How does a binder grip a surface where lysines, arginines and carboxylates surround only small nonpolar patches? Charged groups are already well served by water, so burying one is costly unless it finds a partner. That is the problem facing a nanobody against large ribosomal subunit protein uL30 from Methanococcus maripaludis. All structures and outcomes here are computed, with no affinity measured.

The target sequence: MAYAVVRVRGSVGVRGDIADTMKMLRLHRVNHCVIIPDTEHYTGMIKKVKDYVTYGEIDKDTLVALILKRGRLPGNKRLSEELVKELTELPVEELAEKVIAGEIKIKDTPIKPVFRLHPPRKGYDRAGVKKGFSIGGALGYRSGKINDLLNKMM

The starting nanobody: QLQLVESGGGLVQAGGSLRLSCTASGSIDMMGWFRQGPGKEREFVAVIVIGSGRTYYVDSVKGRFTISRDNAKNTLYLQMNSLKSEDTAVYYCAADAEDDEDFGSYWGKGTRVTVSS

The two are predicted to dock like this:
């Protein structure tokens, strides 16, 4: 399975080691999203940055929509179903399945490894971006609810 | 600010070859070539993913064009072989910076390739 990780807090006052980890994840700006495999290495990186991001398990339908609506090539060119198939030799649905399974990494495709999203419709969770999801805030693990958030940001 | 400088365009007969170059002034995440033919929209041609080194091409140029990179010179190449009149276009280099917080796309000014029959 794969995580979608969305940056929800800005750069003011960030510790250097946390900033380095966010740079390694390519989470340079608020509302940027990356797709990462569920490995011990990446899980450790997420834990390091957990107070600045929200994350959960992305499903196939959400990843397909993310690729088609927010996926970009160099020069910020949009993707289409036809172009995805031409460039990767896979239909977008199958590409999404293989990314979720950890068989393909987005960084190893022509698709830019960071998805630049809109702020969510109706904003982030009511308790704000400095409190955890379990207490009504935006931060941390939100399991499958990450898919609901992503759909508000496309 | 990232700057991209293309070179290597020119006039060539069908079946001939050209090598395009693009030099970048800063850190790069991904580089690619685009082209715009007469009366057409700008289209994707080829890309190299810096991290993995993998290359991708649109079908119309597969087997004829090769994208490569010289990391020491921060330079992207497009070797164009077996050129056809349909390859006539202005060729643009595009890149995204590795640490660009604005995630802006950068483009060169273009280099013209004309393939005569």
């Amino acid at each position: 399975m794969a995580y979608a990780v969305v940056r929800v807090r800005g750069s003011v006052g960030v510790r250097g080691d946390i900033a380095d980890t966010m740079k390694m994840l390519r989470l340079h700006r608020v509302n940027h999203c990356v797709i990462i495999p569920d490995t011990e290495h990446y899980t450790g990186m997420i834990k390091k940055v957990k107070d600045y991001v929200t994350y959960g398990e992305i499903d196939k339908d959400t990843l397909v929509a993310l690729i088609l609506k927010r996926g970009r090539l160099p020069g910020n060119k949009r993707l289409s179903e036809e172009l995805v198939k031409e460039l990767t030799e896979l239909p977008v649905e199958e590409l999404a399945e293989k990314v979720i399974a950890g068989e393909i990494k987005i960084k190893d495709t022509p698709i830019k490894p960071v998805f630049r999203l809109h702020p969510p419709r109706k904003g982030y969770d009511r308790a704000g971006v400095k409190k955890g999801f379990s207490i009504g805030g935006a931060l941390g693990y939100r399991s499958g609810k990450i898919n609901d958030l992503l759909n508000k940001m496309m | 600010q990232l700057q991209l400088v293309e070179s290597g365009g020119g006039l060539v007969q069908a079946g001939g070859s050209l090598r395009l170059s693009c030099t970048a002034s800063g850190s790069i995440d991904m580089m690619g070539w685009f082209r715009q033919g007469p009366g057409k929209e700008r289209e994707f041609v080829a890309v190299i993913v810096i991290g993995s080194g993998r290359t991708y091409y649109v079908d119309s140029v597969k087997g004829r064009f090769t994208i490569s990179r010289d990391n020491a010179k921060n330079t992207l190449y497009l070797q164009m072989n077996s050129l056809k009149s349909e390859d006539t276009a202005v060729y643009y280099c595009a890149a995204d910076a590795e640490d660009d917080e604005d995630f802006g796309s950068y483009w060169g000014k273009g280099t013209r390739v004309t393939v005569s029959s």

Numbering runs sequentially along each chain, without an antibody scheme. Each candidate is made from, and compared with, the best design so far, called the reference.

## Positions 32, 54, 96 and 105

What happens when the nanobody takes methionine in place of Gly32, tyrosine in place of Arg54, and glutamine in place of both Asp96 and Ser105? Predicted affinity decreases. The mutations remove two charges and add bulk at a glycine, but neither design can be placed reliably on the target, so contacts offer no explanation.

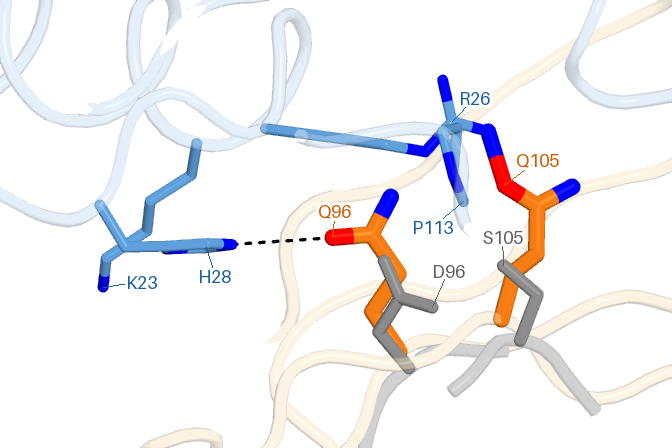
Glutamine in place of Asp96 and Ser105, with the old binder overlaid on the new pose, old side chains gray, new ones orange, and target Lys23, Arg26, His28 and Pro113 blue. These views use one predicted model apiece and draw its polar contacts as dashes; the discussion ignores those that don't recur across predictions.

## Larger side chains

Suppose we try methionine in place of Val47, histidine in place of Ser52, tryptophan in place of Ala94 and threonine in place of Ser105? This candidate is predicted to weaken binding. All four side chains grow, but with the binding geometry still uncertain, we cannot say which matters.

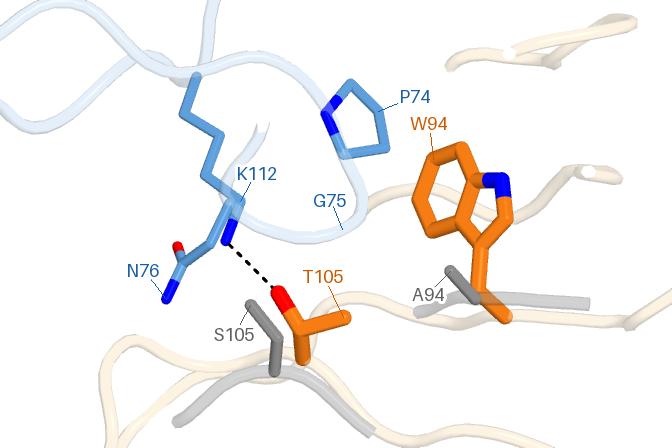
Threonine in place of Ser105 and tryptophan in place of Ala94, with target Pro74, Gly75, Asn76 and Lys112.

## The charge at 29

Does serine in place of Asp29 matter? Predicted affinity is about the same. Removing this charge leaves the docking unresolved, and the starting design remains the reference.

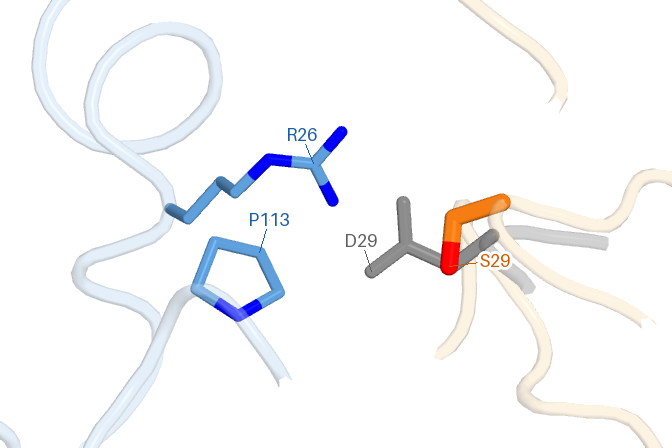
Serine in place of Asp29, with target Arg26 and Pro113.

## The third binding loop

What about proline in place of Glu101 and leucine in place of Phe103? Predicted affinity increases greatly, and this candidate becomes the reference.

For the first time, the model settles on a binding mode. The nanobody's Pro101 rests against target His28 and Arg29. Its Leu103 nestles against target His32, Val114 and Arg116, with backbone hydrogen bonds to Asn76 and Lys112. Proline restricts the backbone and may shape the loop, while leucine may fit where an aromatic ring cannot. Since they arrive together, neither takes sole credit.

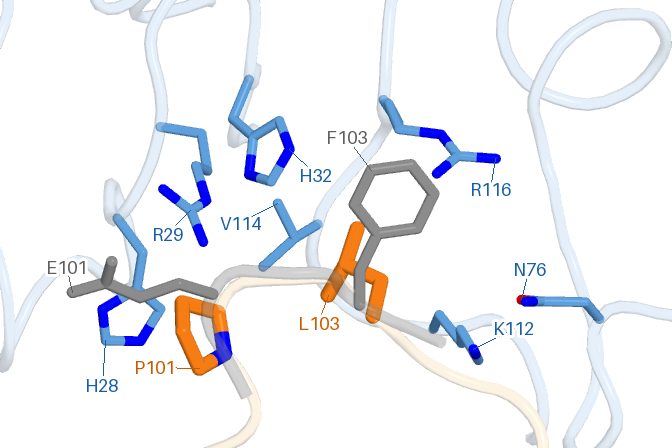
Leucine in place of Phe103 and proline in place of Glu101, with target His28, Arg29, His32, Val114 and Arg116.

## A ring at 49

How does histidine in place of Val49 fare? It is expected to reduce affinity. Valine lightly brushes the target from Lys107 to Pro110, whereas histidine grazes only Lys107. Nearby, binder Met30, Val47 and Tyr56 lose their packing against target Lys112, Pro110 and Leu87, respectively. The polar ring may unsettle this face, at a cost that new contacts from binder Arg54 and Asp99 do not repay.

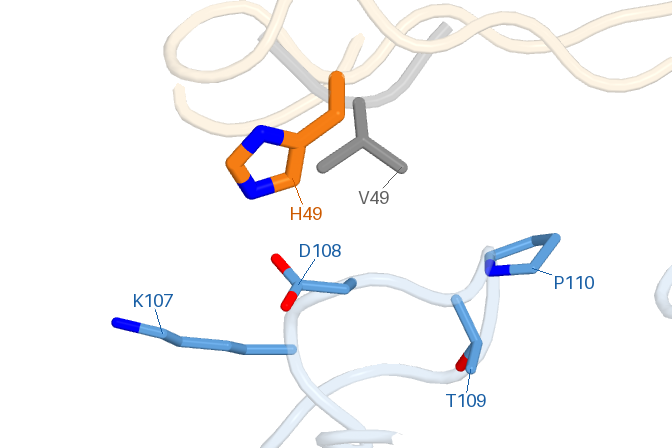
Histidine in place of Val49, with target Lys107 through Pro110.

## Two aspartates

What follows from serine in place of Asp29 together with glutamate in place of Asp96? Predicted binding hardly changes, and the reference stands. Position 29 gives up a salt bridge to target Arg26. The longer acid at 96 keeps its bridge to target Lys112 and adds a hydrogen bond to the backbone of Gly75. Gains and losses may cancel, or each may be small.

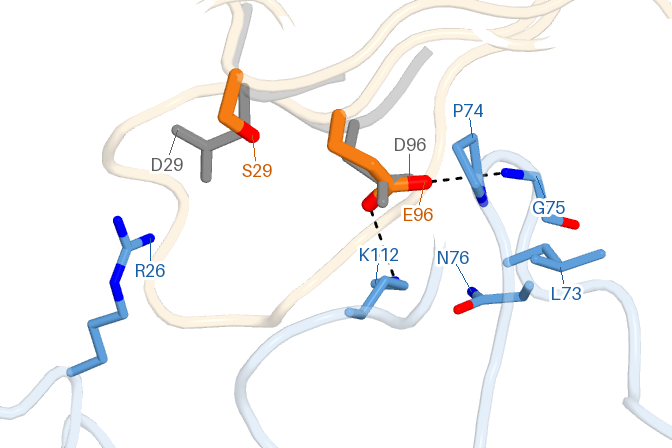
Glutamate in place of Asp96 and serine in place of Asp29, with target Arg26, Pro74, Gly75 and Lys112.

## Aromatics and an isomer

How would you judge histidine in place of Arg54, phenylalanine in place of Asp96, tyrosine in place of Pro101 and isoleucine in place of Leu103? Together they are predicted to destabilize the complex.

Phenylalanine lies against target Lys112 but cannot pair with its charge. Tyrosine trades proline's packing for a backbone hydrogen bond to target Arg29. Isoleucine, which branches closer to the backbone than leucine, holds no lasting contact. Any of these losses could contribute.

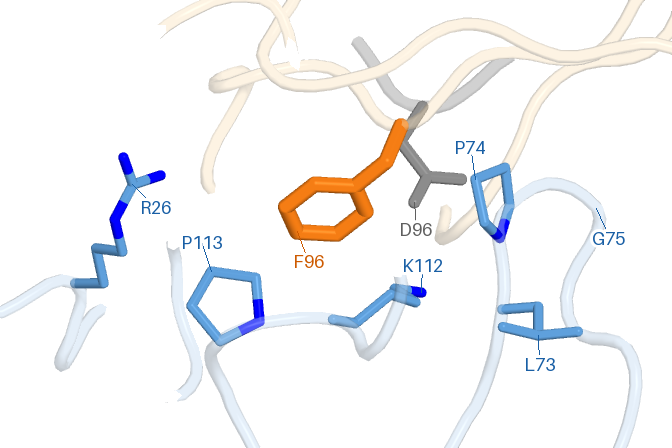
Phenylalanine in place of Asp96, with target Pro74, Lys112 and Pro113.

## The glycine at 104

What does asparagine in place of Gly104 do? It is predicted to strengthen binding and is carried forward. The contacts do not explain why: glycine skims target Asn76 and Lys112, asparagine merely skims Arg116, and binder Asp96 and Leu103 each lose an interaction. Perhaps replacing a flexible glycine narrows the loop's choice of shapes.

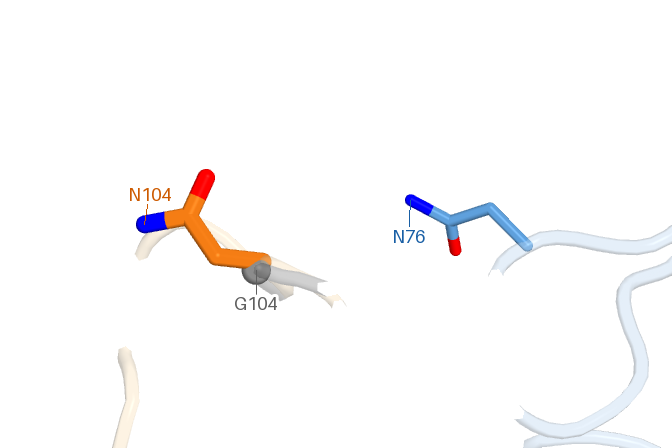
Asparagine in place of Gly104, with target Asn76.

## An extra carbon at 49

Does isoleucine in place of Val49 shift the balance? Expected affinity stays level, so valine remains. Both branched hydrocarbons make only glancing contact around target Thr109 and Pro110. A few interactions appear elsewhere, including a hydrogen bond from binder Arg54 to the backbone of target Asp108, without evident benefit.

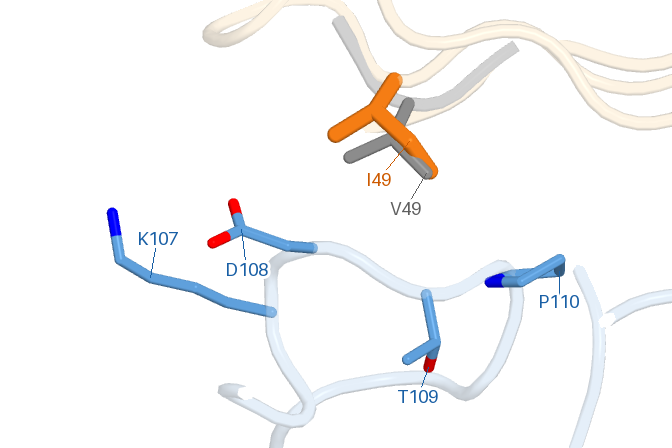
Isoleucine in place of Val49, with target Lys107 through Pro110.

## An amide at 54

And asparagine in place of Arg54? Predicted affinity is essentially unchanged, as is the reference. Despite their opposite charges, the arginine scarcely meets target Asp108, while the shorter asparagine hydrogen-bonds to that residue's backbone. Such a bond replaces bonds to water, which may explain the small return.

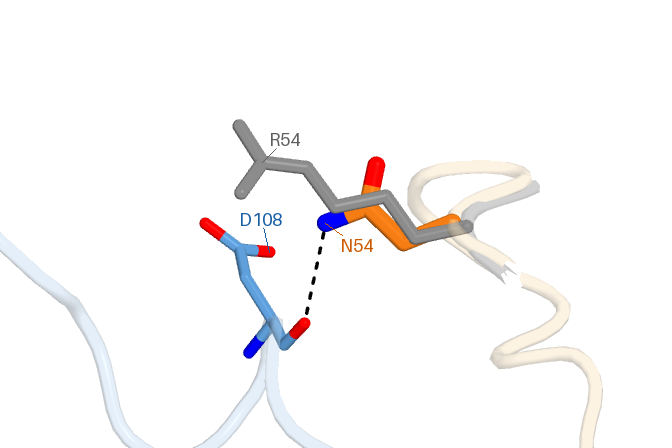
Asparagine in place of Arg54, with target Asp108.

## Side-chain length at 30

What would you expect from alanine in place of Met30? The complex is predicted to be about as stable, and methionine stays. It spans target Pro74, Pro110, Ile111 and Lys112, while alanine just reaches Pro74. New packing by binder Val49, Ser52 and Ala94 may compensate, although other contacts also disappear.

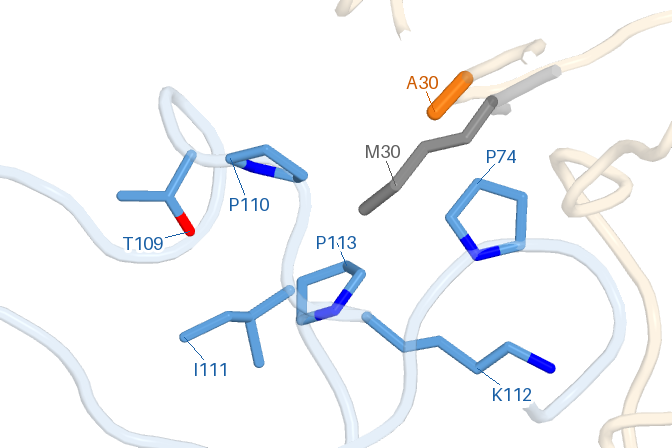
Alanine in place of Met30, with target Pro74 and Thr109 through Pro113.

## Positions 29, 31, 49 and 54

What if we combine serine in place of Asp29, leucine in place of Met31, isoleucine in place of Val49 and asparagine in place of Arg54? The set is expected to enhance affinity, and all four mutations enter the reference.

Binder Ile49 now leans on target Thr109, and binder Asn54 bonds to the backbone of target Asp108. The salt bridge to target Arg26 goes, and neither the serine nor the leucine keeps a regular contact. Three of these mutations make little difference singly, on this or an earlier reference. Leucine might act within the nanobody's fold, or the mutations might cooperate; this candidate cannot distinguish the two.

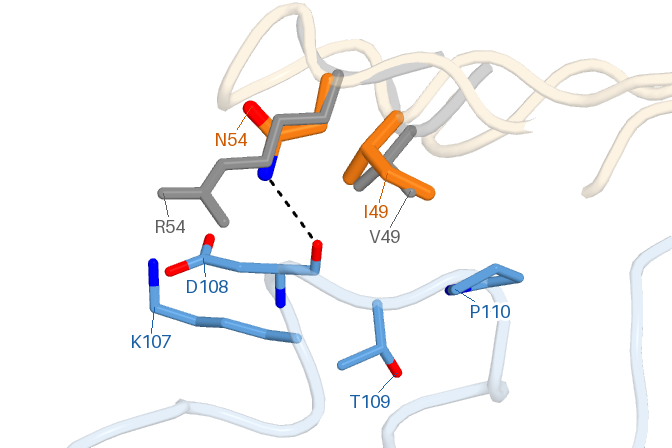
Isoleucine in place of Val49 and asparagine in place of Arg54, with target Lys107 through Pro110.

## Position 30 with new neighbours

With both neighbours changed, how does alanine in place of Met30 behave? Again predicted affinity holds steady, and the mutation is not kept. Packing against target Pro74, Pro110 and Lys112 dwindles to a touch on Pro74. Gains elsewhere, including a salt bridge from binder Asp99 to target Lys23, may offset this.

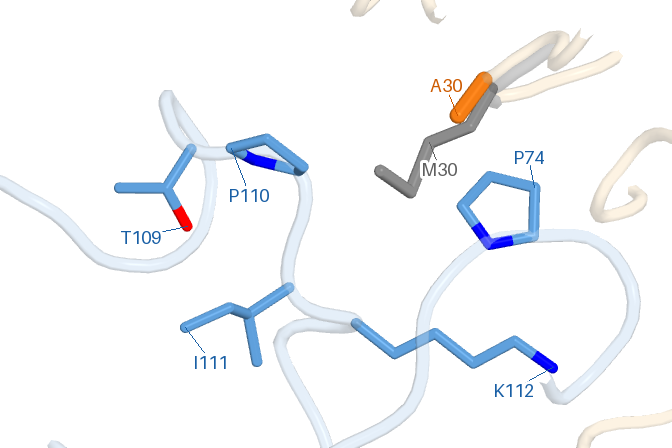
Alanine in place of Met30, with target Pro74 and Thr109 through Lys112.

## One carbon fewer at 49

What about going back, with valine in place of Ile49? Predicted affinity increases slightly, making this the reference. Valine now sits against both Asp108 and Thr109 of the target, where isoleucine engages only Thr109. The smaller group may allow a closer approach, but the earlier tie suggests a weak preference that depends on its surroundings.

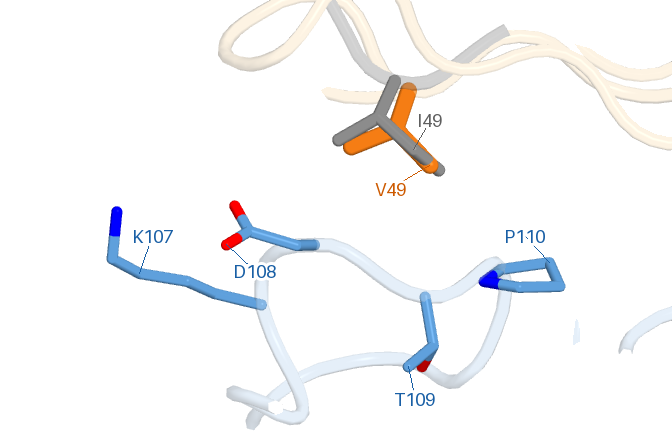
Valine in place of Ile49, with target Lys107 through Pro110.

## Position 30 alongside Val49

Does restoring valine change the answer for alanine in place of Met30? No appreciable shift in affinity is predicted, and methionine is retained. Its packing is lost as before, while binder Val49 picks up target Pro110 and binder Asp96 picks up target Pro74. Other residues seem able to cover this patch.

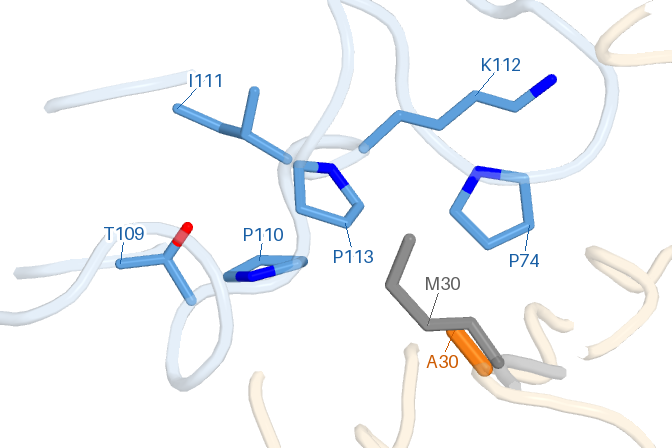
Alanine in place of Met30, with target Pro74, Pro110 and Lys112.

## A hydroxyl at 103

What comes of threonine in place of Leu103? Predicted binding is comparable, and leucine stays. Threonine gives up the packing against target His32, Val114 and Arg116, but preserves the backbone hydrogen bond to Lys112 and adds a hydrogen bond to Arg116. A polar contact can apparently stand in for nonpolar ones here.

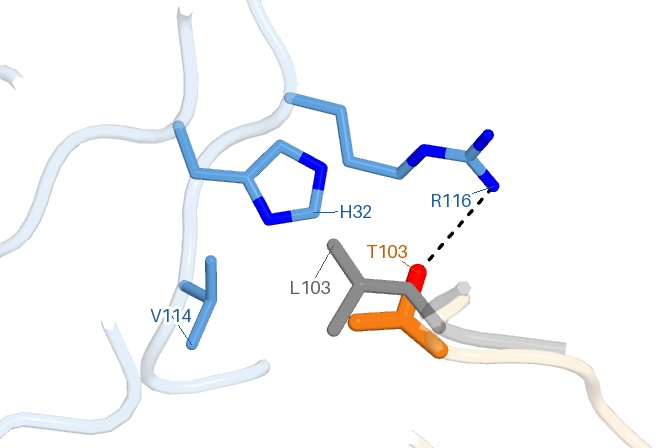
Threonine in place of Leu103, with target His32, Val114 and Arg116.

## Positions 103 and 105

How about glutamine in place of Leu103, with threonine in place of Ser105? The pair is predicted to weaken binding. Glutamine still lies along target Val114 and Arg116 but loses His32 and the backbone bond to Lys112. Threonine keeps serine's contacts except the bond to the backbone of target Asn76. These losses may loosen the loop, though neither mutation is isolated.

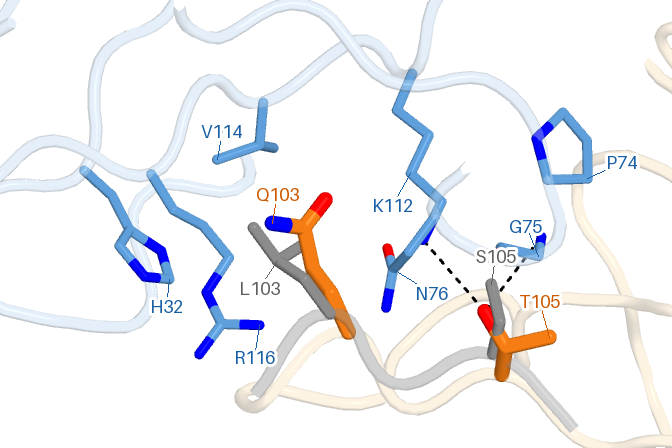
Glutamine in place of Leu103 and threonine in place of Ser105, with target His32, Asn76, Lys112, Val114 and Arg116.

## The charge at 102

What is the effect of asparagine in place of Asp102? Computed affinity barely moves, so aspartate remains. Its salt bridge to target Arg29 becomes a hydrogen bond, and the backbone bond to target Arg116 survives. A similarly shaped polar partner appears sufficient without the charge.

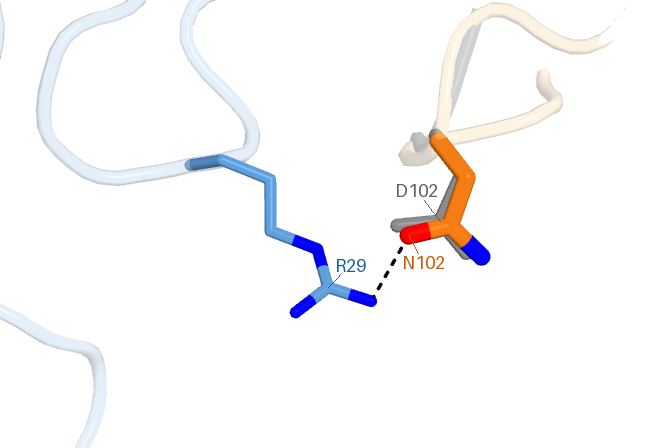
Asparagine in place of Asp102, with target Arg29.

## An amide at 105

Where does glutamine in place of Ser105 leave us? The predicted stability of the complex is much the same, and serine is kept. Glutamine spreads over target Pro74, Gly75 and Asn76 and still bonds to the Gly75 backbone, but loses the hydrogen bonds to Asn76 and Lys112. Binder Leu103 also loses its backbone bond to target Lys112. Broader packing and a new salt bridge from binder Glu98 to target Arg26 may balance this.

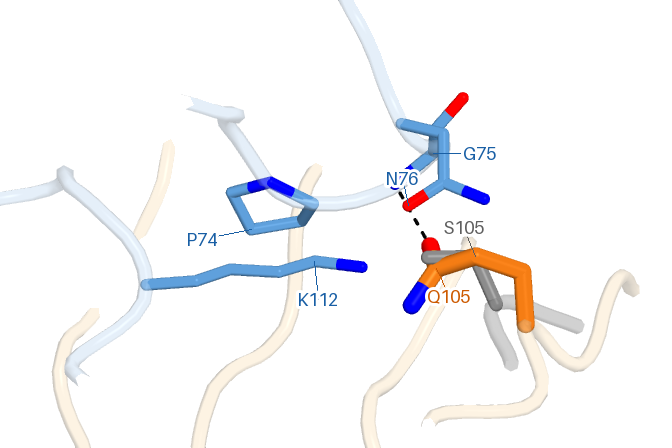
Glutamine in place of Ser105, with target Pro74, Gly75, Asn76 and Lys112.

## What the target asks of a binder

The best design overall is the candidate that restores Val49. It differs from the start by Ser29, Leu31, Asn54, Pro101, Leu103 and Asn104, has a confidently modelled interface, and is predicted to bind far more strongly.

Its sequence: QLQLVESGGGLVQAGGSLRLSCTASGSISMLGWFRQGPGKEREFVAVIVIGSGNTYYVDSVKGRFTISRDNAKNTLYLQMNSLKSEDTAVYYCAADAEDDPDLNSYWGKGTRVTVSS

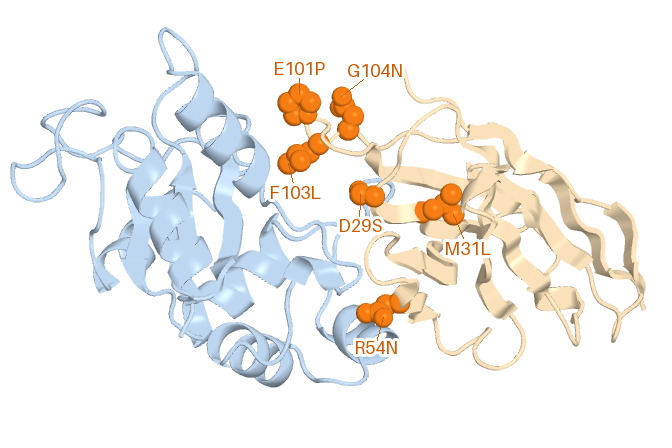
The whole final complex, with the target pale blue, the binder pale orange, and side chains that differ from the start as orange spheres.

Above all, the predictions favor binder Pro101 and Leu103 together, facing target His28, Arg29, His32, Val114 and Arg116, with asparagine preferred to glycine at 104. Threonine is tolerated at 103. Around this loop, either acid at binder position 96 pairs with target Lys112, aspartate or asparagine at 102 meets target Arg29, and serine or glutamine at 105 bonds to the backbone of target Gly75.

On a second face, binder Phe34, Phe44, Val47, Tyr56 and Trp107 cover target Leu73, Pro74, Gly75, Leu87 and Pro110, although their individual contributions are untested. Here the predictions favor a compact hydrocarbon at binder position 49, accept asparagine at 54 against the backbone of target Asp108, and make little distinction between methionine and alanine at 30.

They argue against histidine at 49 and, less certainly because the mutations come in groups, against combinations that strip several contacts from the loop spanning 96 to 105. They favor keeping that loop seated, with compact packing and polar partners for the target's lysine, arginines and exposed backbone.